# Mutating a minibinder against a Halteria grandinella chagasin-domain protein

The target was the proteinase inhibitor I42 chagasin domain-containing protein from Halteria grandinella: MVKASTTTYLVFSIILLASLSHAQTTVTLDLSDHTQLIYDEVVTLSKGDTLELILKENPSTGYIWQILDELALPSQLTLRASQHVASENRRGAVGTAGVRKFLITAIEEGEGEFKIVHGRSWEIKAKLERGEDVSESVGKVIRFKVSAEVPDKGL

The starting design was a 90-residue minibinder: NDFLELLEELFGEELVEEFVELVEDFKKFGKENGDDEAVREEFRKQIKLFFRNYYLNNPDISDDEYEMILEEFEEYWEYIEEEFEEAANQ

Folding the sequences together gives this model.
């Protein structure tokens, strides 16, 4: 039968291309001016997305943002990078302040929260070695939801 | 002293003031909490990151100048460590 029609191949091709062309998204959450412990909104991600989380810090005081292994990200999320980036707007004080950038990839569906410590790493190290609770050093709580991967919204 | 003069020349007085204050806070932490090798090494690591951040964010600092800071810091670290141990052991 010759009639595995052009339409049938076109439909399979479109379905295959849609599946292969699903875009991964970077969601930027800039909290550099957010001072409260709990971020008010739920961060919505699709599986495969990356969250770029930005927090203000000044390492010259010793205080940095940290995602501790002892307060590990939930299994839906994985940390890809943590780095300090200098302020883009220099105001005569070179390298004294800037932001912490975390790159966090959503790898499984689900919802939850994670905690970010703000503190001096040697002081936190001391607490961990004594088996002391570090929850008082938590400076940010982020709630999230990871949904299934969604095809491109080409409506 | 020689290290602090080098820091002032390369990074300016404000950085030196911040660094000195950070070292004083570290010694105070040791006095209040006692001596711990892992804590000393964590502080040493954070100081090196502190200098690296300044270097990366300051295009006027050459690679050679940065390496000089790291070399001089290693000698100055012995002084910091001695003072921390003294403060922590009272």
């Amino acid at each position: 039968m010759v009639k595995a029609s052009t339409t049938t191949y076109l439909v399979f091709s479109i379905i295959l291309l849609a599946s292969l062309s699903h875009a991964q998204t970077t969601v930027t959450l800039d909290l550099s001016d957010h001072t409260q412990l709990i971020y008010d909104e739920v961060v919505t991600l699709s599986k495969g997305d990356t969250l770029e989380l930005i927090l203000k810090e000044n390492p010259s005081t010793g205080y940095i943002w940290q995602i501790l292994d002892e307060l590990a990200l939930p299994s839906q999320l994985t940390l890809r990078a943590s780095q300090h980036v200098a302020s883009e707007n220099r105001r005569g004080a070179v390298g004294t302040a800037g932001v912490r950038k975390f790159l966090i990839t959503a790898i499984e569906e689900g919802e939850g929260e994670f905690k970010i410590v703000h503190g001096r790493s040697w002081e936190i190290k001391a607490k961990l070695e004594r088996g002391e609770d570090v929850s008082e050093s938590v400076g940010k709580v982020i709630r999230f939801k990871v949904s299934a991967e969604v095809p491109d919204k080409g409506l | 002293n020689d290290f602090l003069e080098l820091l002032e020349e390369l990074f300016g007085e404000e950085l030196v003031e911040e660094f000195v204050e950070l070292v004083e806070d570290f010694k105070k932490f040791g006095k209040e909490n006692g001596d711990d090798e892992a804590v000393r090494e964590e502080f040493r690591k954070q100081i090196k990151l502190f200098f690296r951040n300044y270097y990366l964010n300051n295009p006027d600092i050459s690679d050679d100048e940065y390496e000089m800071i790291l070399e001089e810091f290693e000698e100055y670290w012995e002084y910091i460590e001695e003072e921390f141990e003294e403060a922590a052991n009272q």

The site had two parts. Target residues R120 to R130, mostly helical, presented W122 and A126 among charged side chains, and the binder's second and third helices gathered L22, F26, E42, F43 and Q46 around that tryptophan. Further along, the third helix crossed a patch made of target P59, S60, H84, A86 and G95. All structures and binding effects described here were predicted by computation, and none was measured in a laboratory.

Each mutant was made from, and compared with, the working design, meaning the best design up to that point.

1. V39D, in the third helix, ranked far worse than the starting design. The valine had rested against target A126, and with aspartate there the binder could not be placed reliably. Pressing a carboxylate against a methyl group probably cost hydration and offered nothing in return.

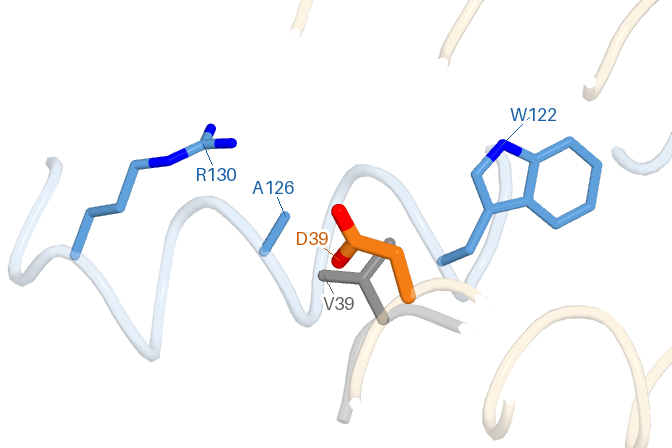
V39D beside target W122, A126 and R130, with the old side chain gray, the new one orange and target residues blue. Each close-up shows one of several predicted models, with close polar atoms joined by dashes; the text goes by what most predictions agree on, which may be fewer bonds.

2. With F29G, in the second helix, the modelled interface deteriorated sharply. The phenyl ring had covered target E123 and A126, and no dependable binding mode emerged without it. Glycine removed that packing surface and may also have loosened the helix.

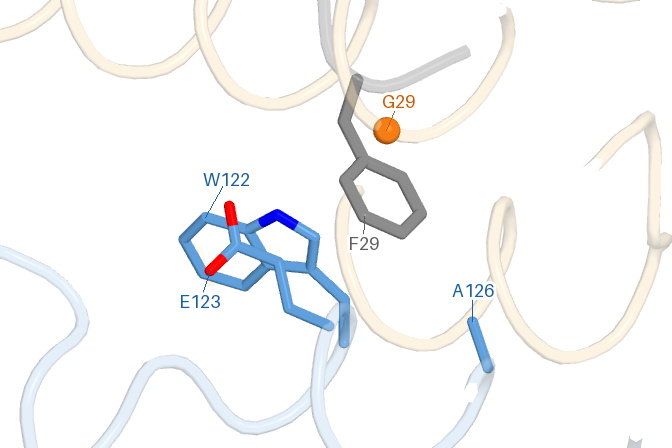
F29G with target W122, E123 and A126.

3. F29K also ranked far worse, leaving the binder's position uncertain. Lysine could in principle have paired with target E123, but a flexible, charged chain was apparently no substitute for a flat nonpolar ring.

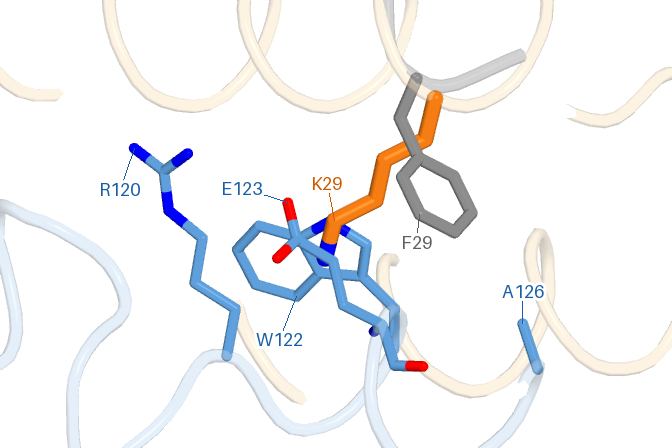
F29K, overlaid on the working design's pose, with target R120, W122, E123 and A126.

4. The pair F29W and F43Y ranked far worse. Binder F29 had lain against target E123 and A126, and F43, in the third helix, against target W122. Both positions stayed aromatic, yet no convincing complex formed. The larger indole or the added hydroxyl may have fitted poorly, but their effects could not be separated.

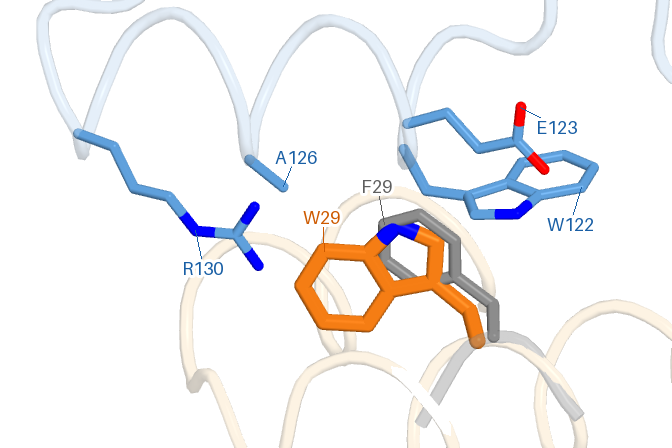
F29W, overlaid on the working design's pose, with target W122, E123, A126 and R130.

5. F43L together with the loop mutation N58E made the modelled interface deteriorate greatly. Leucine still reached target W122, as V39 now did, but binder Q46 lost both its contact with that ring and its hydrogen bond to target S121. Position 58 merely exchanged a glancing contact with target V94 for one with R90. Disturbed packing around the tryptophan was a plausible cause, though neither mutation was tested alone.

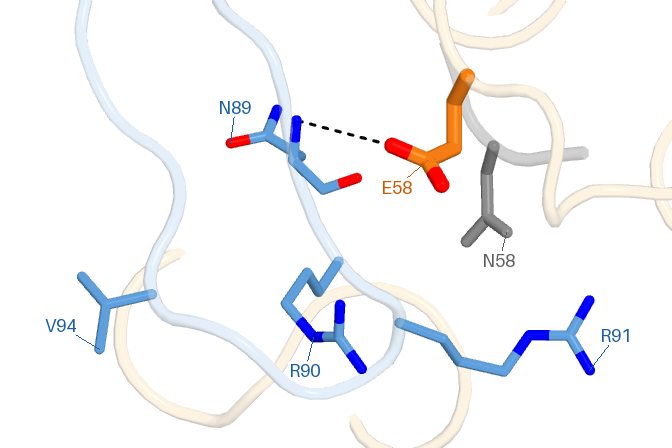
N58E with target N89, R90, R91 and V94.

6. D36E, in the loop between the second and third helices, and F50L, in the third helix, together ranked better and were carried forward. Leucine kept the phenylalanine's contacts with target P59 and S60 and added T96, while E36 remained near the like charge of target E129. The binder shifted, bringing A38 against target K125 and E129, and V39 against target W122. The smaller side chain at 50 may have let the helix settle closer, but the gain belonged to the pair.

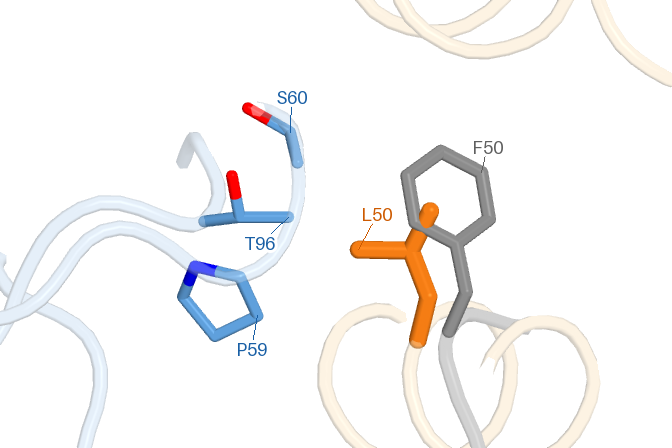
F50L with target P59, S60 and T96.

7. Combining F29H with N57D ranked far worse than the new working design. The contacts of F29 with target E123 and A126, and of N57, at the end of the third helix, with target A86, gave way to an unresolved arrangement. A more polar ring at 29 fitted the earlier pattern of losses there, although the new charge at 57 could also have contributed.

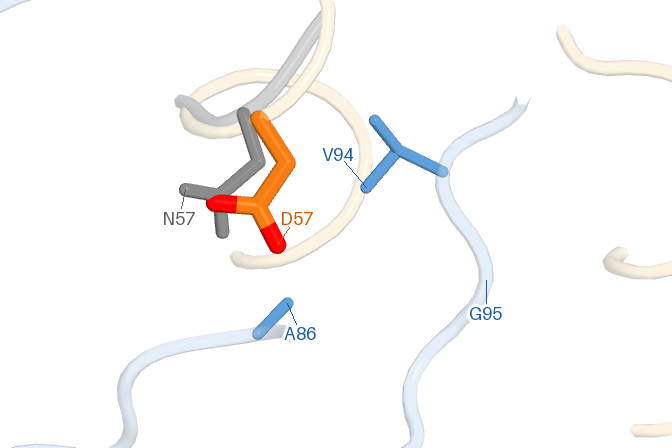
N57D, overlaid on the working design's pose, with target A86, V94 and G95.

8. The modelled interface deteriorated badly with L22I and Y54R. In the second helix, isoleucine retained the leucine's contacts with target T61 and W122. In the third, tyrosine had lain on target G95 and T96, whereas arginine met V94 and T96. Binder L50 lost target T96, and F29 gained target W122. These modest changes did not explain so large a drop.

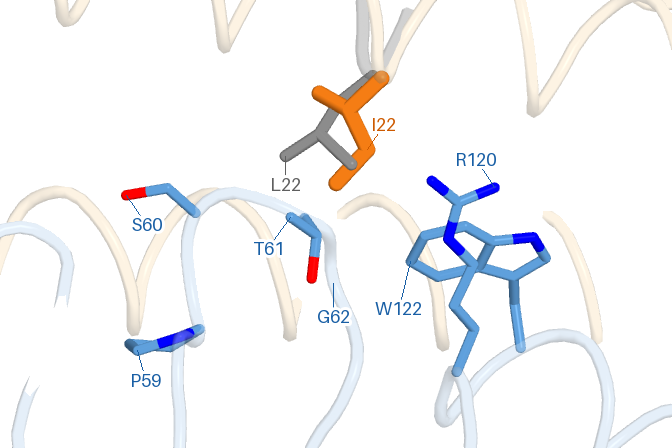
L22I with target P59, S60, T61, G62, R120 and W122.

9. D25L with E42L ranked far worse, and no trustworthy placement was found. Binder D25 had formed a salt bridge with target R120, while E42 had hydrogen-bonded to target S121 and leaned on W122 and K125. Leucine could supply neither polar interaction, suggesting that at least one mattered more than extra hydrophobic surface.

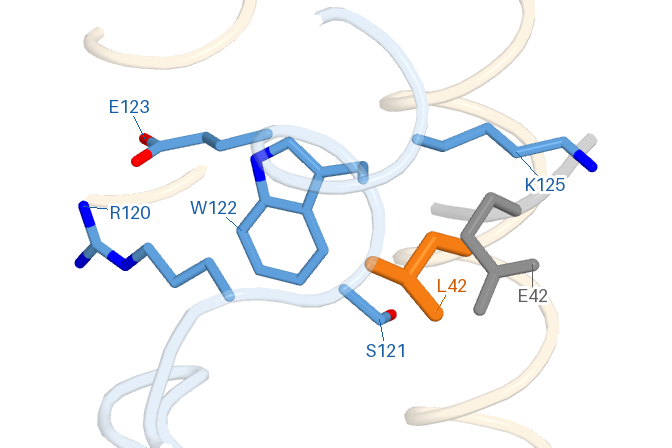
E42L, overlaid on the working design's pose, with target R120, S121, W122, E123 and K125.

10. V39W and L50Y, both in the third helix, ranked worse. Tryptophan kept the valine's contacts with target W122 and A126. Tyrosine held target P59 and S60, gave up T96 and hydrogen-bonded to the backbone of G95. The binder moved, gaining loop contacts with target N89 and R91, but A38 left target K125 and E129, and E18 lost its packing against target S60. The added bulk probably unseated the helices.

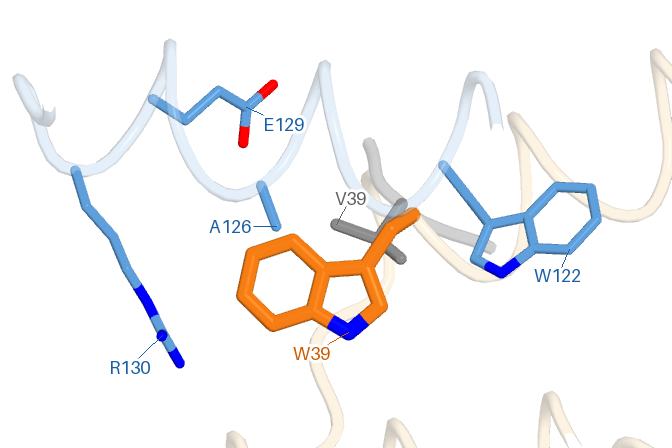
V39W with target W122, A126, E129 and R130.

11. With N53Q and P59L, the binder ranked far worse and found no well-defined orientation. N53, in the third helix, had touched target H84, while the binder's own P59, in the following loop, had no steady target contact. The longer amide may have fitted poorly, or losing proline may have relaxed the loop.

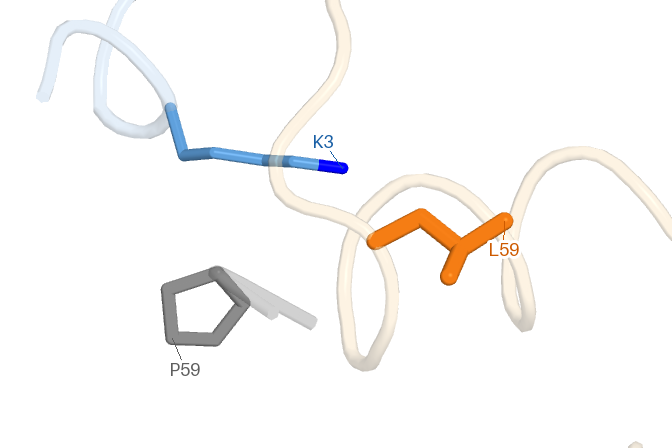
Binder P59L, overlaid on the working design's pose, with target K3.

12. A38G plus N57E caused a severe deterioration of the modelled interface. Binder A38 had sat against target K125 and E129, and N57 against target A86, but the mutant's geometry was too uncertain to read. Glycine might have weakened the third helix, or the carboxylate might have been unwelcome at its far end.

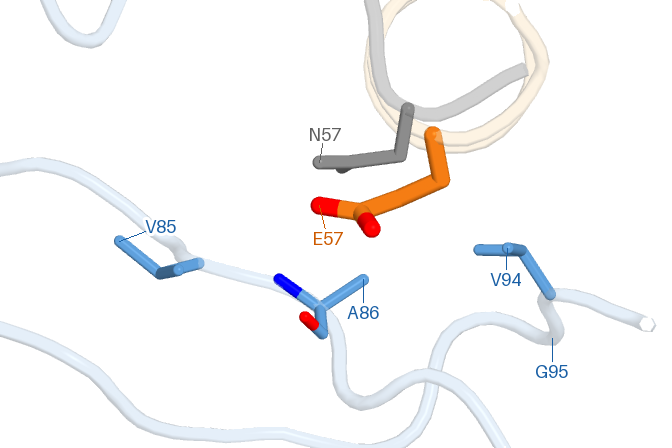
N57E, overlaid on the working design's pose, with target V85, A86, V94 and G95.

13. Q46N, midway along the third helix, ranked far worse. The shorter amide kept the hydrogen bond to target S121 and the contact with W122, but no longer nestled against S121. Binder L50 lost target P59 and T96, and E18 its packing against target S60. New contacts from F29 to target W122 and Y54 to target V94 evidently did not compensate, suggesting that reach at 46 helped seat the neighbouring residues.

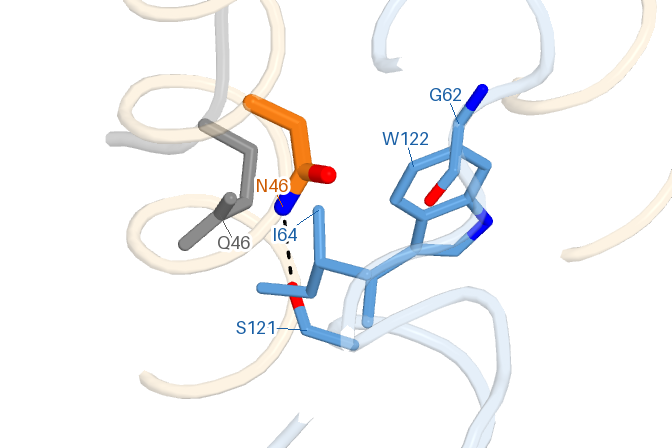
Q46N with target G62, I64, S121 and W122.

14. Q46H improved the modelled interface and joined the working design. Histidine exchanged the hydrogen bond to target S121 for one to the backbone of target P59, and lay against target P59, G62 and W122. As the binder shifted, L49 reached target P59 and H84, and F29 reached target W122. Packing was lost between L22 and target W122, D25 and target R120, and L50 and target T96. The imidazole probably helped by bridging the two parts of the site with a rigid ring that could also hydrogen-bond.

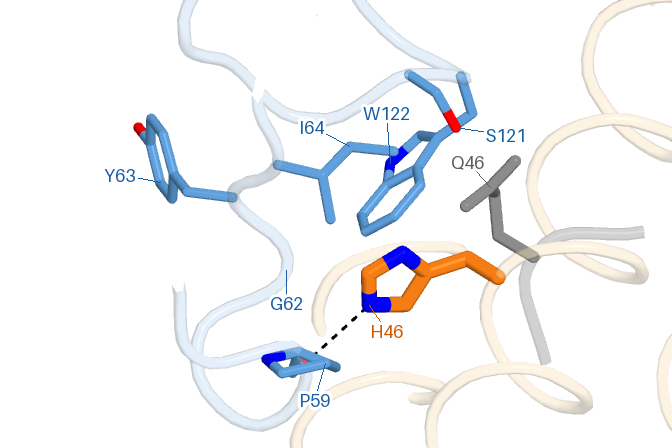
Q46H with target P59, G62, Y63, I64, S121 and W122.

15. N57Q left the ranking essentially unchanged and was not kept. Asparagine had by now only grazed target A86, V94 and T96. Glutamine rested on target V94 and hydrogen-bonded to S87, N89 and T96, as well as the backbone of G95 and T96. These bonds brought no clear predicted benefit, perhaps because they only replaced bonds to water.

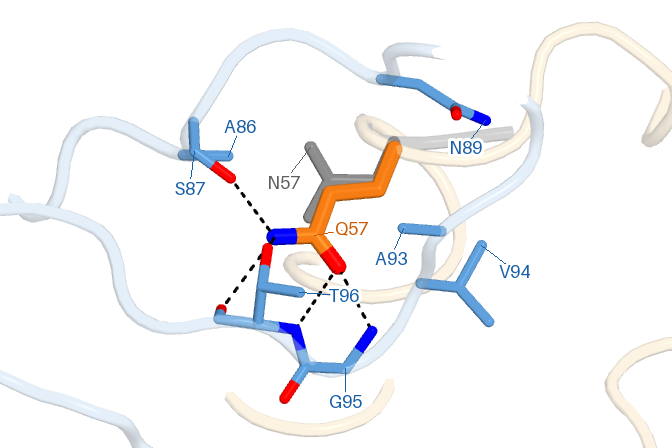
N57Q with target A86, S87, N89, V94, G95 and T96.

16. E42D with N53I ranked worse. Aspartate kept the hydrogen bond to target S121 and added one to the backbone of W122, but no longer reached K125. Isoleucine stayed against target P59 and H84 without the asparagine's hydrogen bond to H84. Binder L22 and D25 regained their packing, but E18 lost target S60 and L49 lost target P59. Either the shorter acid or the missing amide could have been responsible.

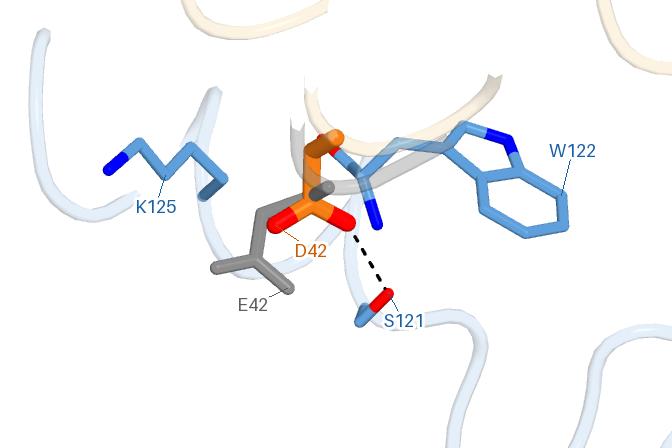
E42D with target S121, W122 and K125.

17. A38G combined with N57Q ranked about level with the working design, which was retained. Glycine only brushed target K125, where alanine had made firm contact, and glutamine again hydrogen-bonded to target S87, G95 and T96. Since glycine was tolerated here, N57E became the likelier culprit in mutant 12, although that mutant lacked H46.

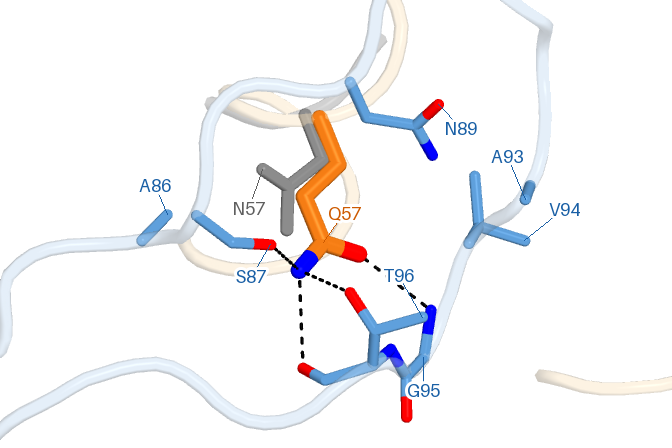
N57Q in the double mutant, with target A86, S87, N89, V94, G95 and T96.

The best design carried D36E, Q46H and F50L, and ranked far better than the start, with a confidently predicted interface: NDFLELLEELFGEELVEEFVELVEDFKKFGKENGDEEAVREEFRKHIKLLFRNYYLNNPDISDDEYEMILEEFEEYWEYIEEEFEEAANQ

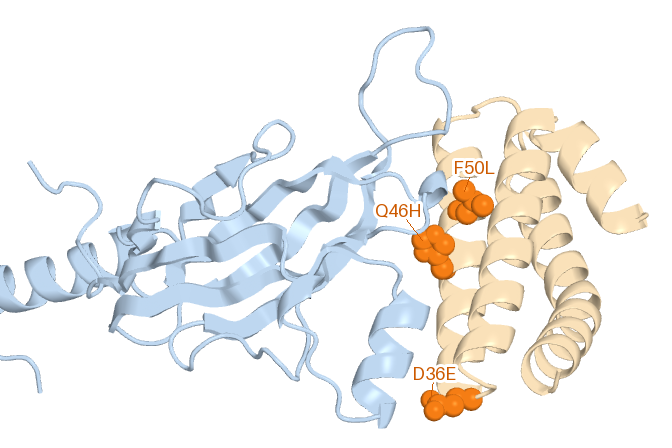
The final complex, with the target pale blue, the binder pale orange and the side chains from D36E, Q46H and F50L as orange spheres.

Overall, the predictions favored a binder that enclosed target W122 and A126 with closely fitting nonpolar side chains: phenylalanines at 26, 29 and 43, and valine at 39. Histidine at 46 linked that cluster to target P59, where binder L49 and L50 continued the packing. The favored rim was polar, with D25 paired to target R120, and E18, N33, E42 and N53 hydrogen-bonded to target S60, R130, S121 and H84, respectively.

The clearest things to avoid were aspartate at 39, glycine or lysine at 29 and a shorter amide at 46. Paired mutations argued less directly against enlarging the nonpolar residues, making the rim hydrophobic or placing an acid at 57. Extra hydrogen bonds from position 57 were tolerated but gave no predicted advantage.